# Mutating a nanobody against an EF-hand domain-containing protein

The target is an EF-hand domain-containing protein from Pseudomonadota.

Target sequence: MYSKVDLAMDLERTLARGFDVFRISKVVFDIYQDHGLEITASMDQVLLTLMAMEEGKEFELTESEFLALISKVKAM

Starting nanobody, numbered sequentially along the chain: ELQLVESGGGLVQAGGSLTVSCAASGDISSFDVLGWSRQAPGKERELVAEITNGGIKVYADTVKGRFTISRDNAKNTLYLQMNSLKPEDTAMYYCAAIEVKLDGPNEYHWGQGTQVTVSG

Computed backbone of the complex, before any changes:
Amino acid sequence: MYSKVDLAMDLERTLARGFDVFRISKVVFDIYQDHGLEITASMDQVLLTLMAMEEGKEFELTESEFLALISKVKAM
Amino acid sequence: ELQLVESGGGLVQAGGSLTVSCAASGDISSFDVLGWSRQAPGKERELVAEITNGGIKVYADTVKGRFTISRDNAKNTLYLQMNSLKPEDTAMYYCAAIEVKLDGPNEYHWGQGTQVTVSG
């Protein structure tokens, strides 16, 4: 079962080499590929927000916003 | 409605220091991210520094080692200490308070800005 804790950990791991919108988006795609049938509605909203970042700078989260998002995922 | 009012801007010599402040009308501890951005004439607004509710500080590469973000929750005030100022730091400085949302777009509250001018 893919949990909110698993999601938060996968997102945190993207920061190991620094904050990179492209790397985050690739990890989001992989999560859908590997766990798509297990994604809850709240997880899906988070993942869609992160995937949208590649569509334009107006959709990009800052590193701090990404960190805060992860904290909120853990508290879901 | 949360209101943010920046102050402390002014004219300063290159190499000098300046602190800008941002006073909030409400409890800043309820926001997920507080930050400073700046906009120079003819340029896009750029991120300068942010601090998360948990205390993590993130800086733009152009200001690392020279600028320090901090907050005083009791005074509902955000600060930016700027040292070793350069003419390229000349800009209007804006503070922001950000609520990060799990189920929609983040909510942003911006101040009106304070001008910092570095002559050199």
């Amino acid at each position: 079962m893919y949990s909110k804790v698993d999601l938060a950990m996968d997102l945190e791991r993207t920061l190991a080499r620094g904050f990179d919108v492209f790397r985050i988006s690739k990890v989001v795609f992989d999560i859908y590929q590997d766990h798509g049938l297990e994604i809850t509605a709240s997880m899906d909203q988070v993942l869609l927000t992160l995937m949208a970042m590649e569509e334009g700078k107006e959709f990009e989260l800052t590193e701090s916003e990404f960190l805060a998002l992860i904290s909120k995922v853990k508290a879901m | 409605e949360l209101q943010l009012v920046e102050s402390g801007g002014g004219l300063v010599q290159a190499g000098g220091s300046l602190t800008v402040s941002c006073a909030a009308s409400g409890d800043i501890s309820s926001f997920d991210v507080l930050g400073w951005s700046r906009q120079a004439p003819g340029k896009e607004r750029e991120l300068v520094a942010e601090i998360t509710n948990g205390g993590i500080k993130v800086y733009a590469d152009t200001v690392k080692g020279r600028f320090t973000i901090s907050r005083d929750n009791a005074k509902n005030t955000l600060y930016l200490q700027m040292n070793s100022l350069k003419p390229e730091d000349t800009a209007m400085y804006y503070c922001a308070a950000i609520e990060v949302k799990l189920d929609g777009p983040n909510e942003y509250h911006w101040g009106q800005g304070t001008q910092v001018t570095v002559s050199g």

All structures and binding outcomes here are computed predictions, not measurements.

1. Due to Leu102Lys, the predicted interaction is severely undermined relative to the starting nanobody, our reference. Leu102, in the binder's CDR3 loop, rests against target residues Lys72, Val73 and Met76, whereas the lysine variant cannot be placed reliably. A positive charge probably sits badly on this largely nonpolar patch, close to another lysine.

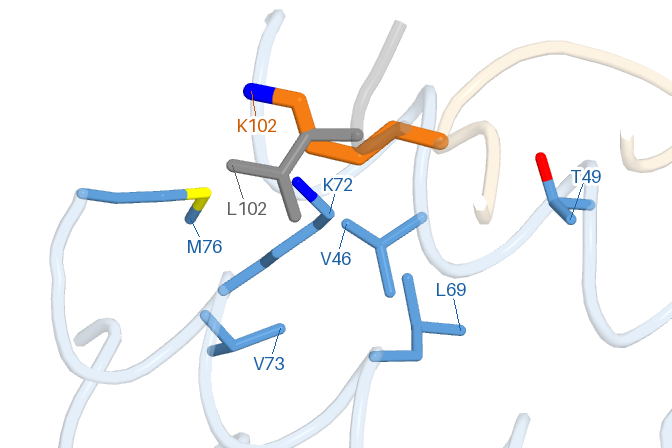
Leu102Lys, with the old side chain in gray, the new one in orange and target residues, including Lys72, Val73 and Met76, in blue. Each close-up shows one of several predicted models, with close polar atoms joined by dashes; only those that persist from model to model count as bonds in the text.

2. The Val58Leu variant's predicted affinity for the target decreases. Val58, in CDR2, touches the target's Glu63, and leucine reaches Ser64 as well. The added contact does not explain the decline, though the longer side chain may fit less comfortably.

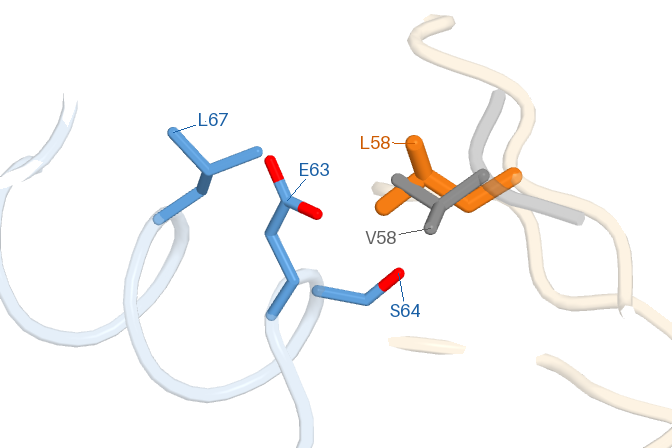
Val58Leu beside target residues Glu63, Ser64 and Leu67.

3. For Val100Tyr, the computed call is much worse. Val100, in CDR3, nestles among Glu65, Ala68, Leu69 and Lys72 on a target helix. With tyrosine, no dependable binding arrangement emerges, suggesting that this spot lacks room for an aromatic ring.

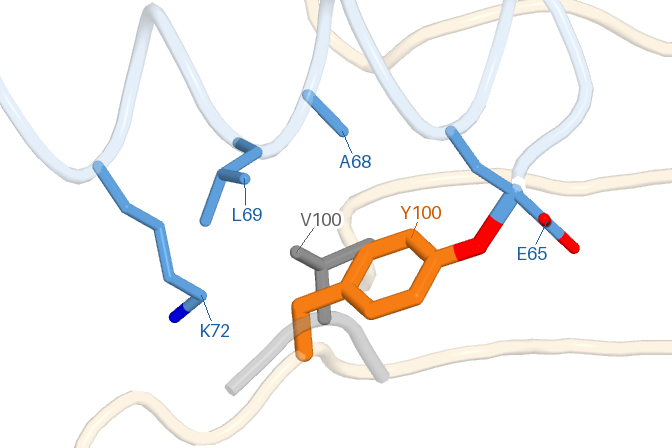
Val100Tyr with target residues Glu65, Ala68, Leu69 and Lys72.

4. With Glu50Ile, the modelled association seems to deteriorate sharply. Glu50, in CDR2, lies against the target's Thr62 and Ser64 and hydrogen-bonds to them. An isoleucine side chain cannot form such bonds, which may be why the variant's position on the target becomes uncertain.

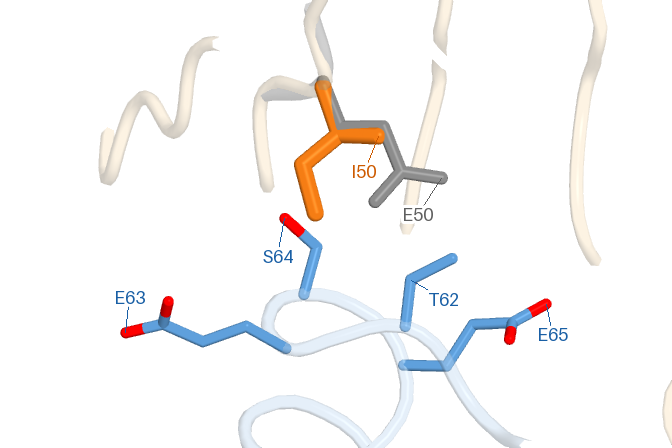
Glu50Ile, laid onto the reference's pose, with target residues Thr62 through Glu65.

5. Due to Asp32Gln, the predicted interaction is badly undermined. Asp32, in CDR1, forms a salt bridge with the target's Lys72. Glutamine is neutral and longer, and the variant yields no trustworthy complex. Either difference could be responsible.

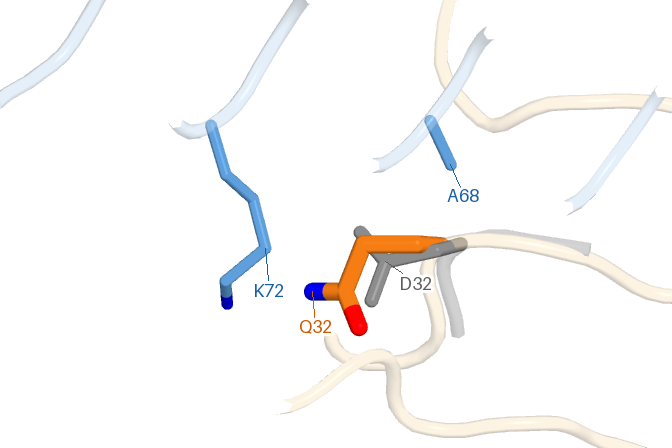
Asp32Gln near target residues Ala68 and Lys72.

6. The Asp32Asn variant's computed affinity falls steeply. Asparagine keeps nearly the shape of aspartate but cannot form the salt bridge to the target's Lys72, and again the binder has no clear placement. Together with the glutamine result, this points to the negative charge as what matters.

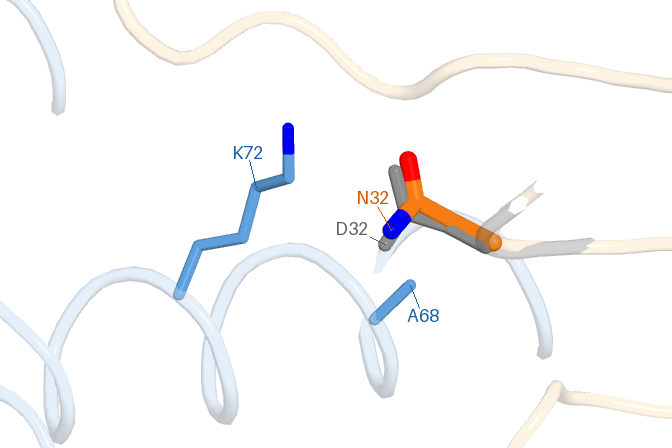
Asp32Asn near target residues Ala68 and Lys72.

7. For Ile98Leu, the predicted call is much worse. Ile98, in CDR3, only grazes the target's Glu65. Leucine makes fuller contact there, but the binder's Val33 loses touch with Glu65, and its Glu50 no longer sits snugly against the target's Thr62. Moving the side chain's branch point may disturb the surrounding fit.

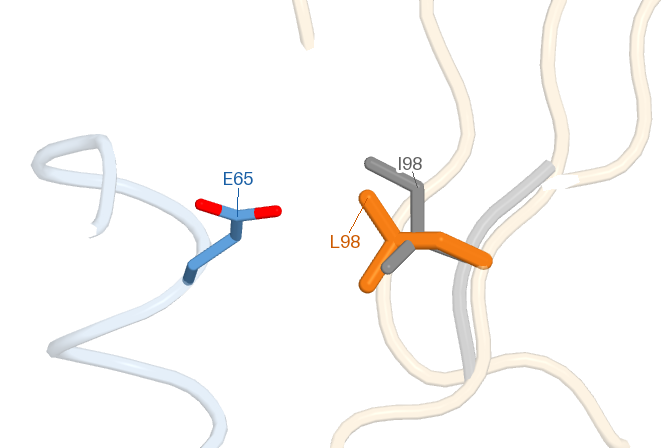
Ile98Leu beside the target's Glu65.

8. With Asp103Glu, the modelled association seems to improve. Asp103, in CDR3, hardly reaches the target's Gln45, while glutamate settles against it. An extra methylene group plausibly closes the gap without altering the charge. This variant becomes the reference.

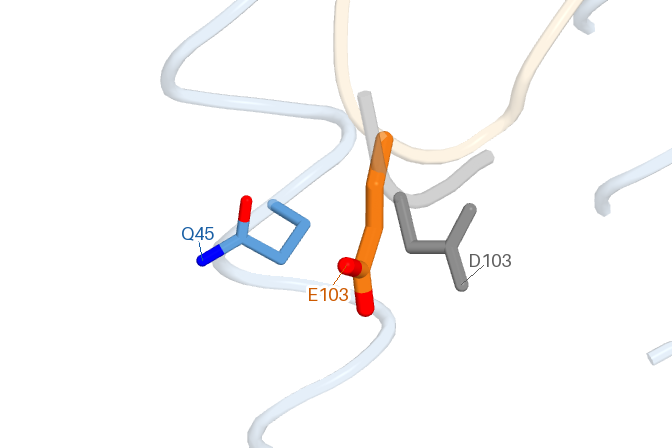
Asp103Glu beside the target's Gln45.

9. Due to Leu102Ile, the predicted interaction is reinforced. In the reference, Leu102 touches the target's Lys72 and Met76, and isoleucine adds Ser42 and Val46. Its shape appears to suit this patch well enough to offset losses elsewhere: the binder's Val100 leaves Lys72, and its Asn106 gives up a hydrogen bond to the target's Glu65. The reference now carries both Ile102 and Glu103.

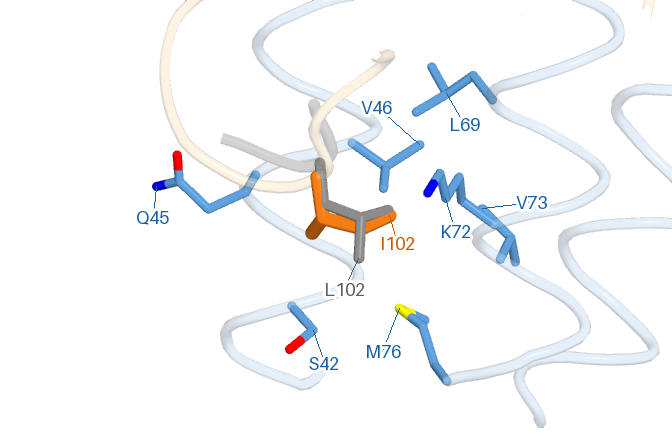
Leu102Ile among target residues including Ser42, Val46, Lys72 and Met76.

10. The Ile102Val variant's expected affinity decreases. Valine keeps contact with the target's Lys72 and Met76 but loses Ser42 and Val46. It branches like isoleucine and is a carbon shorter, so it is probably too small to span the patch.

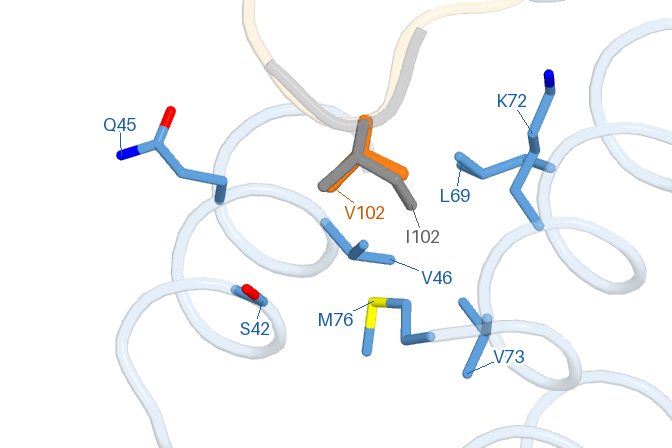
Ile102Val among target residues including Ser42, Val46, Lys72 and Met76.

11. For Tyr108Arg, the computed call is worse. Tyr108, in CDR3, leans on the target's Glu65 and hydrogen-bonds to it, while arginine forms a salt bridge instead. The binder's Asn106 regains its bond to Glu65, but its Ile102 slips off the target's Ser42. Pairing charges apparently does not make up for the lost packing.

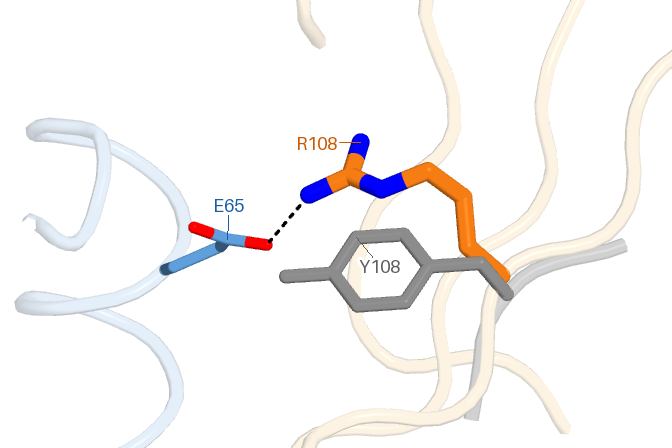
Tyr108Arg beside the target's Glu65.

12. With Ile98Trp, the modelled association seems to deteriorate greatly. In the current reference Ile98 rests on the target's Glu65, and tryptophan adds a hydrogen bond to it, as does the binder's Asn106. Binder Ile102 gains target Gln45 and a backbone hydrogen bond to Thr49, but loses Ser42. The binder's Leu47 and Thr52 also part from target Thr62 and Leu67, respectively. The bulky ring may shift the whole binder, at a cost the new bonds cannot repay.

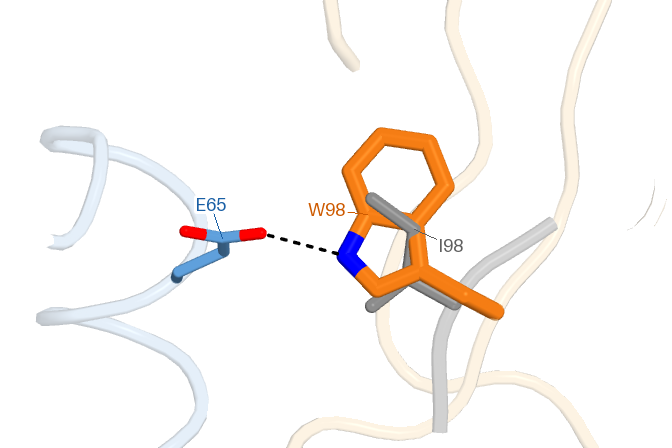
Ile98Trp beside the target's Glu65.

13. Due to Ile102Glu, the predicted interaction is severely undermined. Isoleucine's contacts with target Ser42, Val46, Lys72 and Met76 give way to an ill-defined complex. Although glutamate could in principle pair with Lys72, charges of both signs fare badly here, implying a need for a nonpolar side chain.

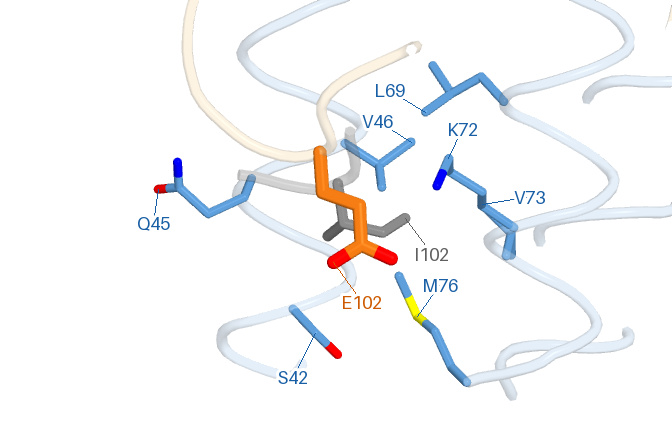
Ile102Glu among target residues including Val46, Lys72 and Met76.

14. The Val100Ile variant's predicted affinity is roughly maintained. Isoleucine retains the target's Glu65, Ala68 and Leu69 and adds Lys72. Meanwhile, the binder's Glu50 comes close to the like-charged Glu65, and its Thr52 loses the target's Leu67. These effects may cancel, and the reference keeps valine.

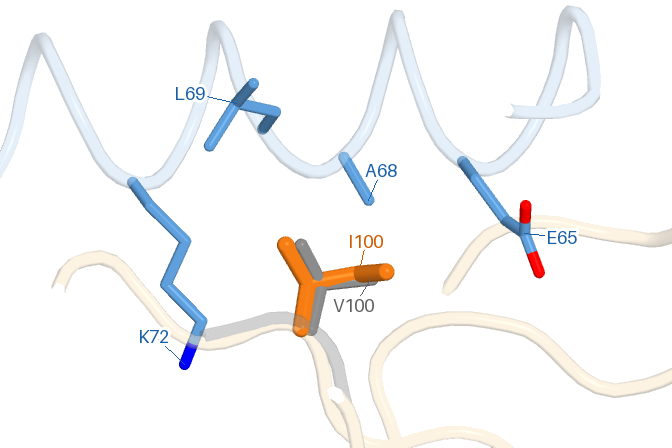
Val100Ile with target residues Glu65, Ala68, Leu69 and Lys72.

15. For Ile102Phe, the predicted call is worse. On the target, the ring keeps Val46, Lys72 and Met76 and trades Ser42 for Leu69 and Val73, while a backbone hydrogen bond forms to Thr49. The binder's Asp32 and Val100 press against Lys72 and its Glu103 hydrogen-bonds to target Gln45, though Val100 loses target Ala68. These richer contacts do not readily explain the decline.

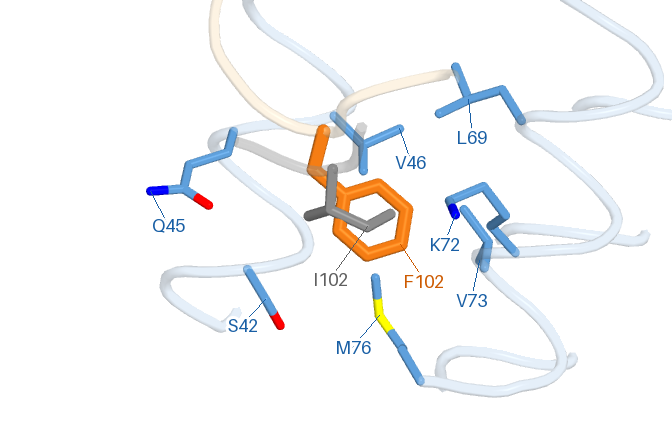
Ile102Phe among target residues including Val46, Leu69, Val73 and Met76.

16. With Val100Asp, the modelled association seems to deteriorate drastically. Valine lies against the target's Glu65, Ala68 and Leu69, but the aspartate variant finds no convincing fit. A negative charge is probably unwelcome between nonpolar side chains and a glutamate.

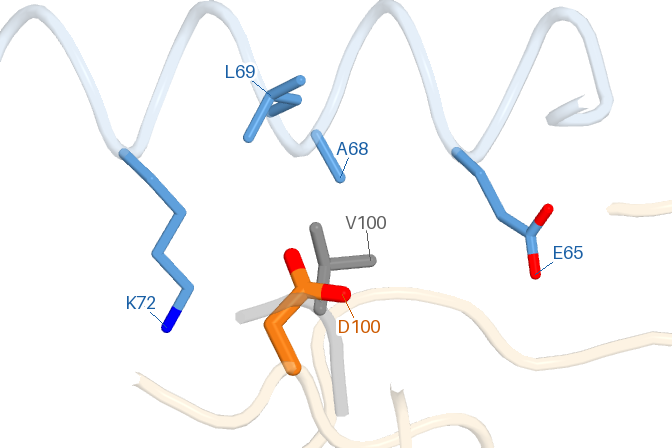
Val100Asp, laid onto the reference's pose, with target residues Glu65, Ala68, Leu69 and Lys72.

17. Due to Val33Thr, the predicted interaction is strongly undermined. Val33, in CDR1, fits against the target's Ser64 and Glu65. Threonine replaces that packing with a hydrogen bond to Ser64, and the binder's Asn106 bonds to Glu65. Since the side chains are similar in size, added polarity is the likely problem.

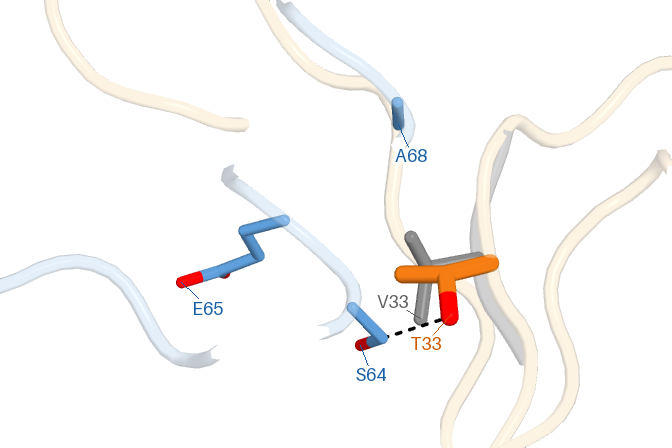
Val33Thr with target residues Ser64, Glu65 and Ala68.

The best design overall carries Leu102Ile and Asp103Glu. It is predicted to bind better than the starting nanobody, with moderate confidence in the modelled interface.

Final sequence: ELQLVESGGGLVQAGGSLTVSCAASGDISSFDVLGWSRQAPGKERELVAEITNGGIKVYADTVKGRFTISRDNAKNTLYLQMNSLKPEDTAMYYCAAIEVKIEGPNEYHWGQGTQVTVSG

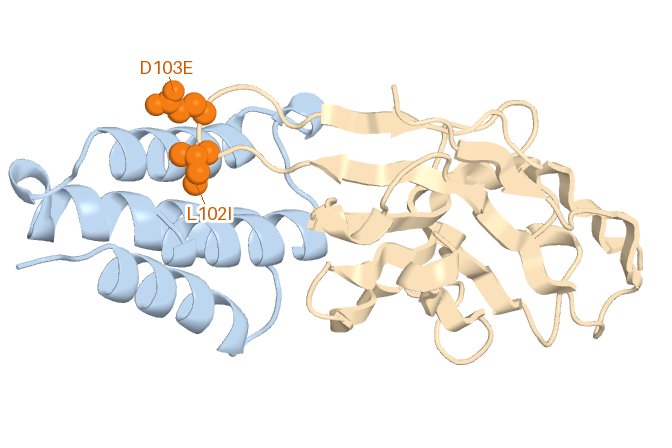
The final complex, with the target in pale blue, the binder in pale orange and its mutated Ile102 and Glu103 side chains as orange spheres.

The predictions favor a binder with closely sized nonpolar side chains. Isoleucine does best among those tried at position 102, spanning the target's Ser42, Val46, Lys72 and Met76. Valine or isoleucine suits position 100, against target Glu65, Ala68 and Leu69, and the binder's Val33, Val58 and Ile98 outperform their tested replacements.

They also favor specific polar partners: binder Asp32 for target Lys72, Glu50 for target Thr62 and Ser64, Glu103 for target Gln45, and Tyr108 for target Glu65. They argue against charge at 100 or 102, large rings at 98, 100 or 102, neutralizing Asp32, and giving up snug packing for a new hydrogen bond or salt bridge.